The target is the CS1 type fimbrial major subunit of the Burkholderia cepacia complex.

Target sequence: MTTKRIMLAIGAVTMTMAGLAHADTTSQTINIRADVPSGSSYIQPLDGWNAHTNVKFNYDVFSKKLQAPQPIALQMQNDQGGGKGGVINASLAEPAVLSDGTSGDDIPVAVTISSKSVPTAVTLTTTPQPIYNDAAGAVNNGSLAMSADASKTPNLGTHYEGTVDLVFDFQPATSS

Starting nanobody, numbered sequentially rather than by an antibody scheme: EVQLVESGGGLVQAGGSLRLSCVASGIISSTDALAWYRQPPGNERDWVATIQDGKTYYADSVKGRFTVSRDNAKNTLYLQMNSLEPEDTATYYCWDFDEGIWGQGTLVTVSS

The two are predicted to dock like this:
């Protein structure tokens, strides 16, 4: 079976410091597609979230931390046809960060995915990990969540932005 | 349309216990995978526990202290929280994998 690589990019824009006005400056196109020889294989936002939607981390002045948005509902499937399903592996093309553009001030962003068939939070790295494993190829709902590294304090008066570049790998079920 | 409603949150002293409920209202075609998440004040929403087809899964931070369960006749998901710590303070949300929806949340505050 042929495996296809699909990239998903999510832009993040952070407003920091009370009393300073910063406009959100980044949006990212997010497309989740797969081409497979048969069946239906895809991963996409469930609730009409589109390629131009900005994911915004808000600064909480009391905790002095970036607050992530609500998790994004996903829908996914790897239907290989003939009543057979498969696996979707996910990884980051590169580590996800929020950057202010200067001197290595990056704040790491953790990205997790869950699905009905892999119902725990899977923290993504650059190494592929299964986030869907359905032997019948059923549609799974899932969740994509992002969090900023709580050990990092954002620099005052700065603007952070970045992308999350997701890679999905659609494989057939293990041979019997 | 299905809605999820959490309840049972409140103020409790460290070492104490609470039981949260999540009741599904409306017509449910199939619900066999449900989860609890929590969002500490000023922090991110983190996965806590999942129950699917009688199997349970827990985040490392809550293993041995929290128990997820469900009553299918009542369309109710439970989270029994024991040995609570201040770090457990959060708004707790339920998530339905089959419907792809979140609940509105219930606040748990653990005082030291």
């Amino acid at each position: 079976m042929t495996t296809k690589r699909i990239m998903l990019a999510i832009g993040a824009v952070t407003m920091t410091m009370a009393g300073l006005a910063h406009a959100d400056t980044t949006s990212q196109t997010i497309n989740i597609r797969a081409d497979v020889p048969s069946g239906s294989s895809y991963i996409q936002p469930l609730d009409g979230w589109n390629a131009h939607t900005n994911v915004k981390f808000n600064y909480d002045v009391f905790s002095k931390k970036l607050q992530a948005p609500q998790p994004i509902a996903l829908q996914m499937q790897n239907d290989q046809g003939g009543g057979k399903g498969g696996v979707i592996n996910a990884s980051l093309a590169e580590p996800a960060v929020l950057s202010d553009g200067t001197s290595g001030d990056d704040i790491p962003v953790a990205v997790t995915i869950s699905s009905k068939s892999v119902p725990t939070a899977v923290t993504l790295t650059t190494t592929p990990q299964p986030i869907y494993n359905d032997a019948a190829g059923a549609v799974n709902n899932g969740s994509l969540a992002m969090s900023a590294d709580a050990s990092k304090t954002p620099n005052l008066g700065t603007h952070y932005e970045g992308t999350v570049d997701l890679v999905f790998d659609f494989q057939p079920a293990t041979s019997s | 349309e299905v809605q999820l409603v959490e309840s049972g949150g409140g103020l409790v002293q460290a070492g104490g216990s609470l039981r949260l409920s999540c009741v599904a209202s409306g017509i449910i075609s199939s619900t066999d995978a449900l989860a609890w998440y929590r969002q500490p004040p000023g922090n991110e929403r983190d996965w806590v526990a999942t129950i699917q087809d009688g199997k349970t899964y827990y985040a490392d931070s809550v293993k041995g202290r929290f128990t997820v369960s469900r009553d299918n006749a009542k369309n109710t998901l439970y989270l029994q929280m024991n040995s609570l710590e201040p770090e457990d303070t959060a708004t707790y949300y339920c998530w339905d994998f089959d419907e792809g929806i979140w609940g509105q949340g219930t606040l748990v505050t653990v005082s030291s």

All structures and binding outcomes here are computed predictions, with no measured affinities behind them.

Step 1 introduces p.Asp98Glu in CDR3 of the starting design, which serves as the current lead. Binder Asp98 packs against target Lys116 and forms a salt bridge with it, while its backbone hydrogen-bonds to target Asn141. The variant is a poorer predicted binder and is set aside. It has no reliable modelled pose, so its contacts are unknown. Glutamate keeps the charge but adds a methylene group, which may spoil the geometry needed to engage both partners at once.

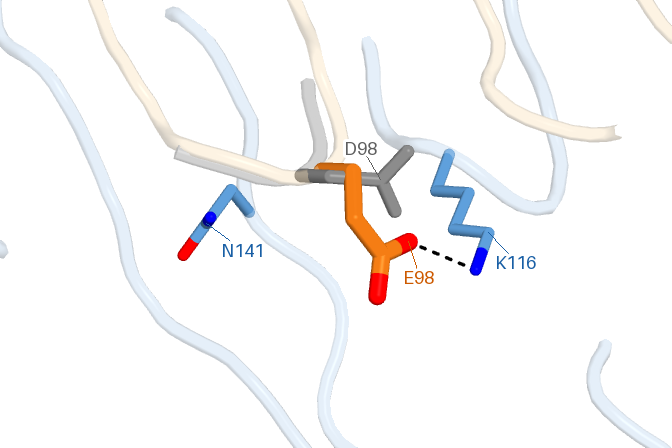
Binder p.Asp98Glu beside target Lys116 and Asn141, with the old side chain in gray, the new one in orange and target residues in blue. Only one of the repeated predictions is pictured each time, with dashes for its possible hydrogen bonds; a bond that most other predictions lack is treated as absent in the text.

Step 2 tests p.Gln52Phe in CDR2, where the glutamine hydrogen-bonds to the backbone of target Lys116. The modelled interaction gets weaker, and the mutation is dropped. The complex cannot be placed with confidence. Phenylalanine is unable to make that hydrogen bond, and its rigid ring may also be hard to accommodate.

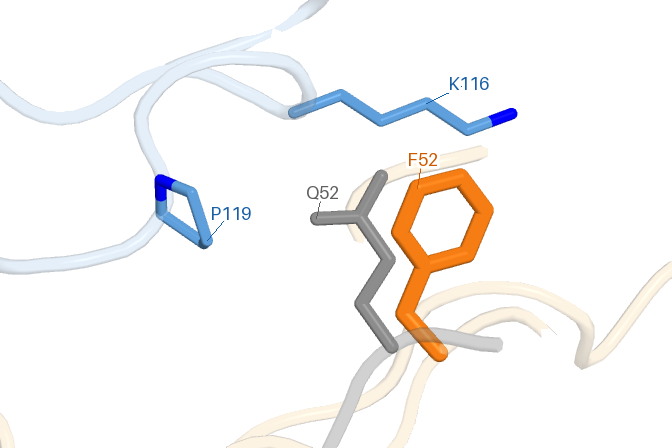
Binder p.Gln52Phe with target Lys116 and Pro119.

Step 3 makes p.Gly100Glu in CDR3. The glycine only grazes target Leu46, Ala73 and Asn141. This mutation is predicted to be deleterious, so the current lead stays. The pose is uncertain, but a long, charged side chain could plausibly crowd this partly nonpolar patch.

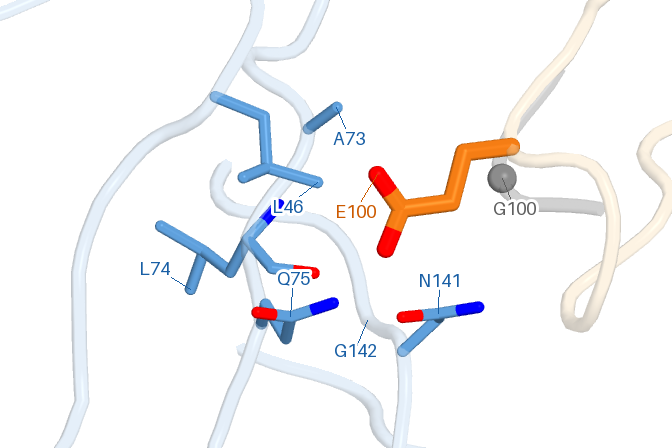
Binder p.Gly100Glu near target Leu46, Ala73, Gln75 and Asn141.

Step 4 brings in p.Tyr57Ser in CDR2, replacing a ring that rests against target Pro119 and Thr120. The modelled interface improves greatly, and the variant becomes the current lead. Ser57 makes no lasting contact with the target, but the nanobody's framework contacts shift. Binder Tyr37 trades its hydrogen bond to target Ser114 for one to the backbone of target Pro119. Binder Glu44 gives up packing against target Ser147 and gains Ala110 and Thr112, while binder Trp47 loses its packing with target Ala121. Removing the bulky ring probably lets the framework settle more favorably. A residue that touches the target is not necessarily helping.

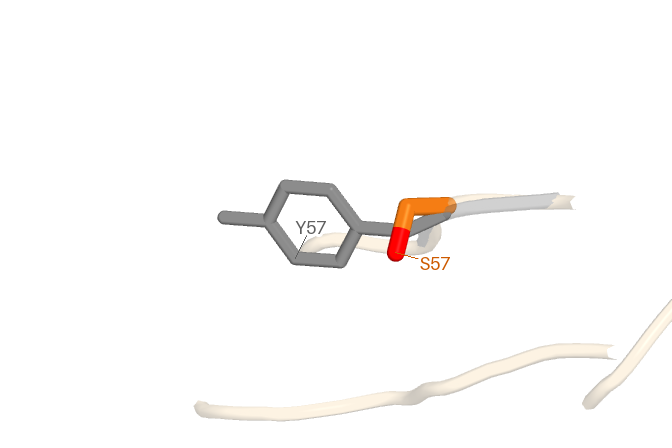
Binder p.Tyr57Ser, with the old binder laid onto the new pose and no target residue near enough to draw.

Step 5 combines p.Thr31Asp in CDR1 with p.Glu99Arg in CDR3. Thr31 has no consistent target contact, and Glu99 just brushes target Leu46 and Asn141. The result is a better predicted binder, and both mutations are carried forward. Asp31 remains free of steady contacts, Arg99 brushes the same two residues, and binder Phe97 loses its packing against target Pro119. These contacts do not explain the gain, and neither mutation can be credited alone.

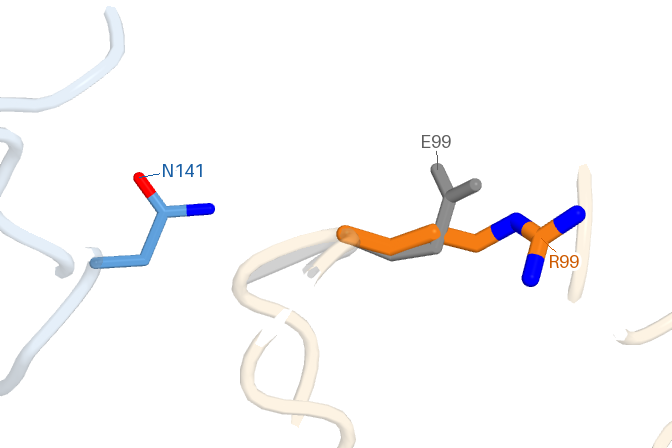
Binder p.Glu99Arg beside target Asn141.

Step 6 applies p.Gln52Phe to the current lead, in which Gln52 now makes only marginal contact with target Lys116. The modelled interaction gets much weaker, and the mutation is rejected. Again no dependable pose emerges. Since the glutamine has little contact to lose here, a missing hydrogen bond is unlikely to be the whole explanation. The shape or nonpolar character of the replacement may matter too.

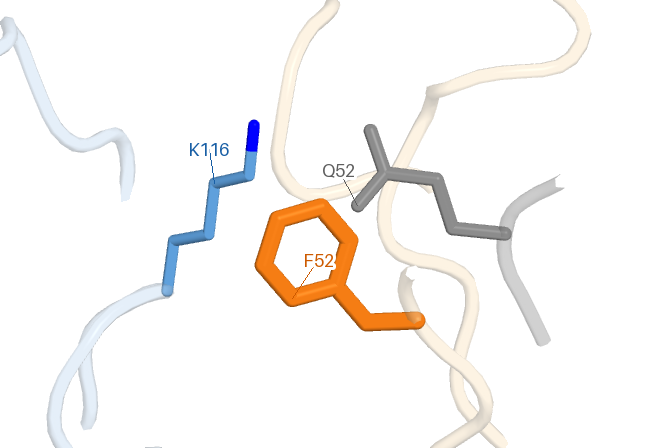
Binder p.Gln52Phe next to target Lys116.

Step 7 tries p.Gly100Arg, at the CDR3 glycine that lightly touches target Leu46, Ala73 and Asn141. The modelled interface deteriorates sharply, and the current lead is kept. The binding arrangement is unresolved. Both a negative and a positive side chain have now fared poorly here, which suggests a shortage of room rather than a preference for one charge.

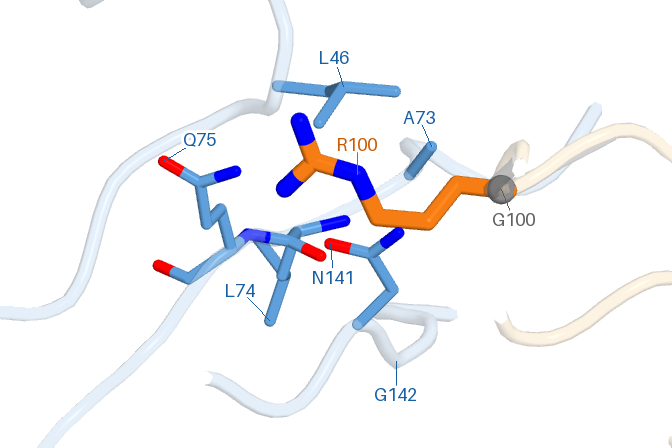
Binder p.Gly100Arg laid onto the earlier design's pose, near target Leu46, Ala73, Gln75 and Asn141.

Step 8 introduces p.Phe97Glu in CDR3. The phenylalanine lies against target Ser115 and Lys116, and its backbone hydrogen-bonds to target Asn141. The change is predicted to be strongly deleterious and is discarded. No trustworthy pose is available. Although a nearby lysine might seem to invite an acid, its long hydrocarbon stem also offers a packing surface, which an aromatic ring probably covers better than a carboxylate can.

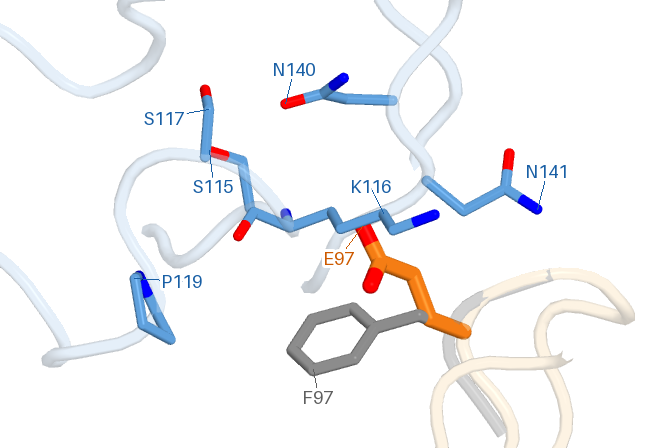
Binder p.Phe97Glu laid onto the earlier design's pose, with target Ser115, Lys116, Pro119 and Asn141.

Step 9 makes p.Gly100Pro, again replacing the glycine that skims target Leu46, Ala73 and Asn141. This variant is a poorer predicted binder and is not retained. Pro100 does pack against target Leu46 and Asn141, but two hydrogen bonds disappear: one from binder Glu44 to target Ser147, and one from the backbone of binder Asp98 to target Asn141. Proline restricts backbone geometry, so its added packing may come at the price of a distorted CDR3.

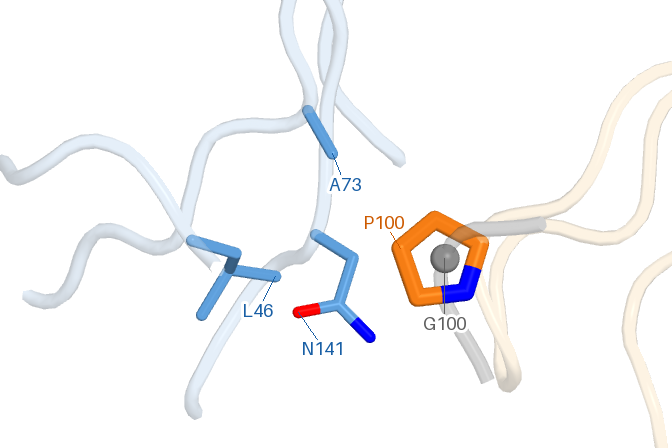
Binder p.Gly100Pro with target Leu46, Ala73 and Asn141.

Step 10 pairs p.Gln52Leu in CDR2 with p.Gly100Ile in CDR3. Gln52 grazes target Lys116, and Gly100 grazes target Leu46, Ala73 and Asn141. Together they make the modelled interaction much weaker, and neither is kept. The pose is uncertain. Branched isoleucine may be too large for position 100 and leucine may suit position 52 poorly, but their effects cannot be separated.

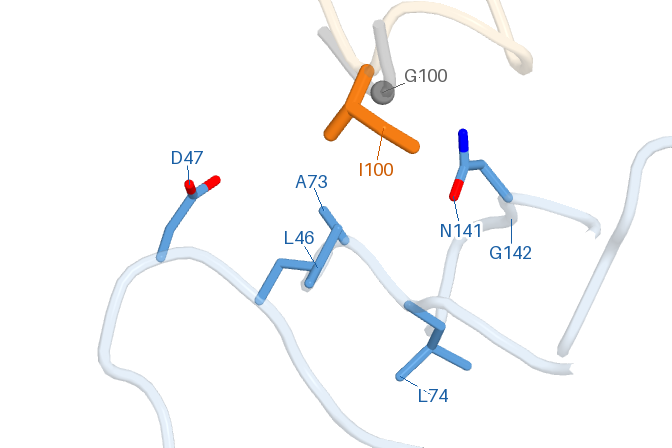
Binder p.Gly100Ile near target Leu46, Asp47, Ala73 and Asn141.

Step 11 combines p.Ser57Phe with p.Gly100Phe. Ser57 in CDR2 has no steady target partner, while Gly100 in CDR3 sits at the edge of contact with target Leu46, Ala73 and Asn141. The modelled interface deteriorates markedly, leaving the current lead in place. No convincing pose is found. One mutation restores a ring where removing one helped, and the other adds bulk to an apparently tight site, so either or both could be responsible.

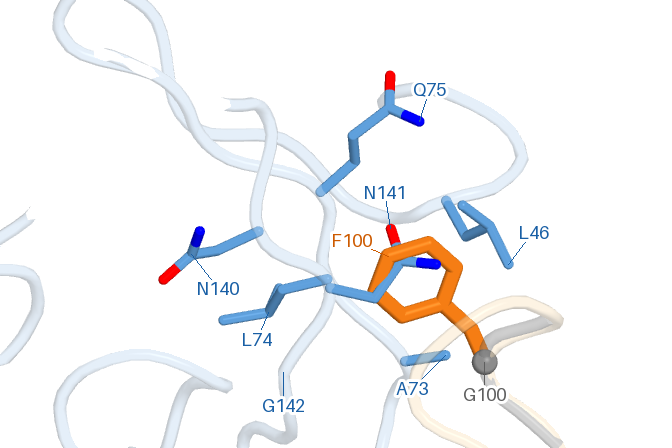
Binder p.Gly100Phe laid onto the earlier design's pose, near target Leu46, Ala73, Asn141 and Gly142.

Step 12 joins p.Gln52Val to p.Phe97Asp. Gln52 in CDR2 brushes target Lys116, whereas Phe97 in CDR3 packs against target Ser115 and Lys116 and makes a backbone hydrogen bond to Asn141. The double mutant is a far poorer predicted binder and is dropped. Its placement on the target is unreliable. The result agrees with step 8, where an acid also replaced the ring, although the valine may contribute.

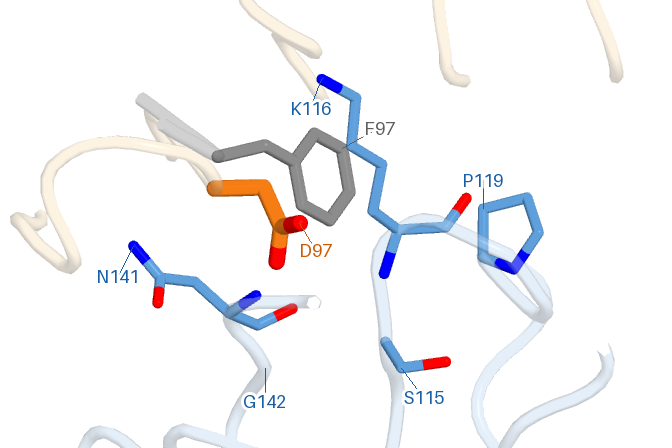
Binder p.Phe97Asp with target Ser115, Lys116, Pro119 and Asn141.

Step 13 tests p.Gly100Ala, at the CDR3 glycine in faint contact with target Leu46, Ala73 and Asn141. The mutation is predicted to be beneficial and joins the current lead. Ala100 packs against target Asn141, while framework Trp102 of the binder loses its packing with target Ser143. A single methyl group seems small enough to add contact without crowding. Unlike proline, it also leaves the backbone hydrogen bond from binder Asp98 to target Asn141 intact.

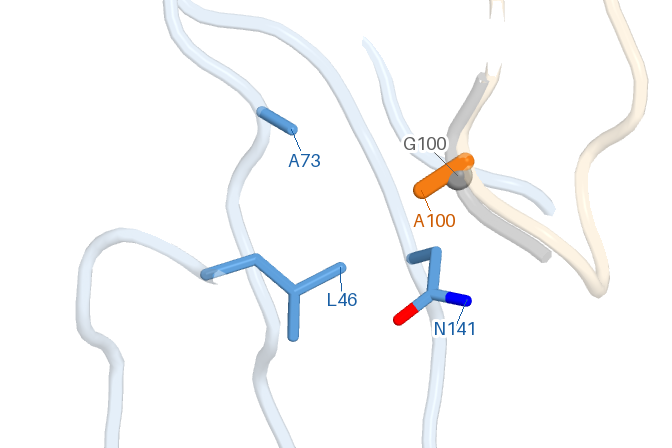
Binder p.Gly100Ala with target Leu46, Ala73 and Asn141.

Step 14 makes p.Ala100Asp, replacing the CDR3 methyl group that rests on target Asn141. The modelled interaction becomes far weaker, so alanine stays. The variant yields no credible pose. Even a short acidic side chain may be too large here, and shielding its charge from water would probably be costly.

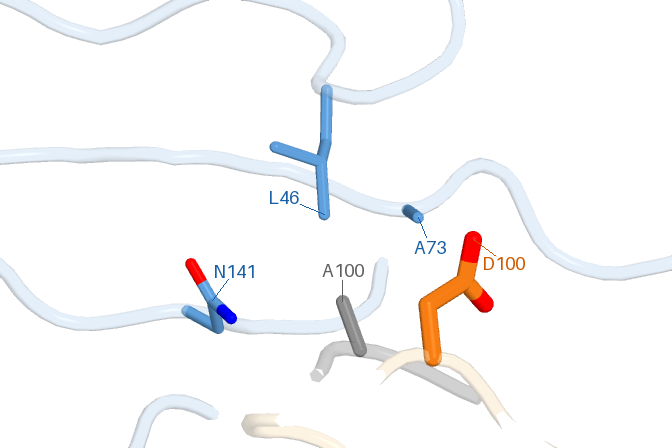
Binder p.Ala100Asp with target Leu46, Ala73 and Asn141.

Step 15 introduces p.Gln52Thr and p.Lys55Ser, both in CDR2. Gln52 has slight contact with target Lys116, and Lys55 has no consistent contact. The pair is predicted to be deleterious and is not adopted. Neither new residue engages the target steadily, and binder Trp102 regains its packing with target Ser143. These small changes do not clearly account for the decline, which cannot be assigned to either mutation.

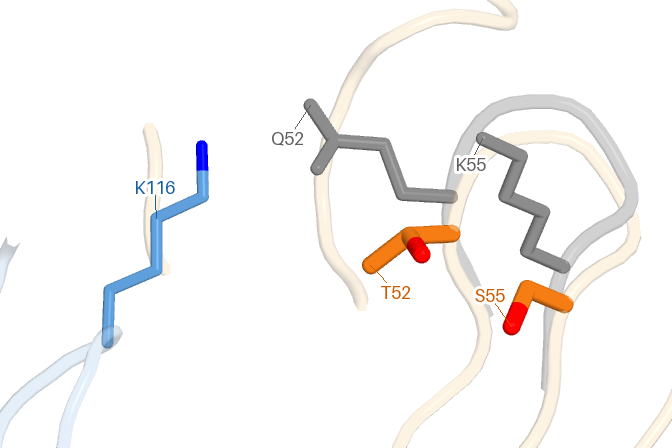
Binder p.Gln52Thr and p.Lys55Ser, with target Lys116.

The best design overall is the one from step 13, carrying p.Thr31Asp, p.Tyr57Ser, p.Glu99Arg and p.Gly100Ala. It is a far better predicted binder than the starting nanobody, and its interface is modelled with confidence.

Final sequence: EVQLVESGGGLVQAGGSLRLSCVASGIISSDDALAWYRQPPGNERDWVATIQDGKTSYADSVKGRFTVSRDNAKNTLYLQMNSLEPEDTATYYCWDFDRAIWGQGTLVTVSS

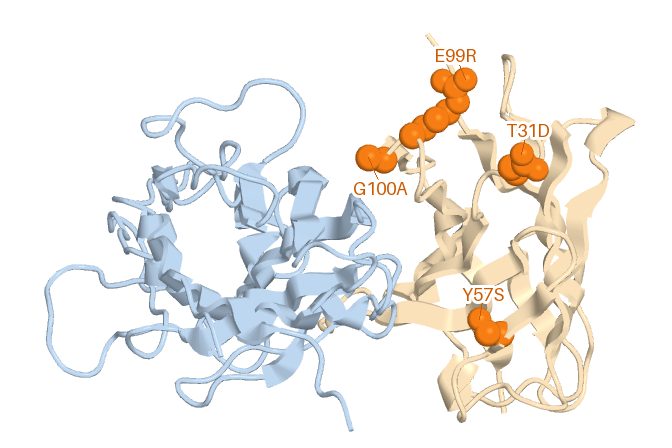
The whole final complex, with the target in pale blue, the binder in pale orange and the side chains that differ from the start as orange spheres.

Against this target, the predictions favor a CDR3 that engages both Lys116 and Asn141. Binder Phe97 packs against target Ser115, Lys116 and Pro119, binder Asp98 forms a salt bridge with Lys116, and both make backbone hydrogen bonds to Asn141. This argues for an aromatic ring at position 97 and a short acid at 98. At binder position 100, alanine does best, apparently supplying just enough side chain to meet target Asn141. Binder Trp95 adds packing against target Gly142, and Ala33 in CDR1 against target Lys116.

The nanobody framework carries much of the remaining modelled interface, though none of its residues was mutated. Its Tyr37 contacts target Ser114 and hydrogen-bonds to the backbone of Pro119, against which binder Trp47 also packs. Binder Glu44 lies on target Ala110 and Thr112, binder Asp46 hydrogen-bonds to the backbone of target Ala121, and binder Arg45 and Trp102 rest against target Pro71. A small serine at binder position 57 appears to allow this arrangement.

The predictions also favor keeping binder Gln52, since no variant replacing it did better, and retaining Asp31 and Arg99 as a pair. They weigh against aromatic rings at binder positions 52 and 57, an acid at 97, a longer acid at 98, and proline or any charged or bulky side chain at 100.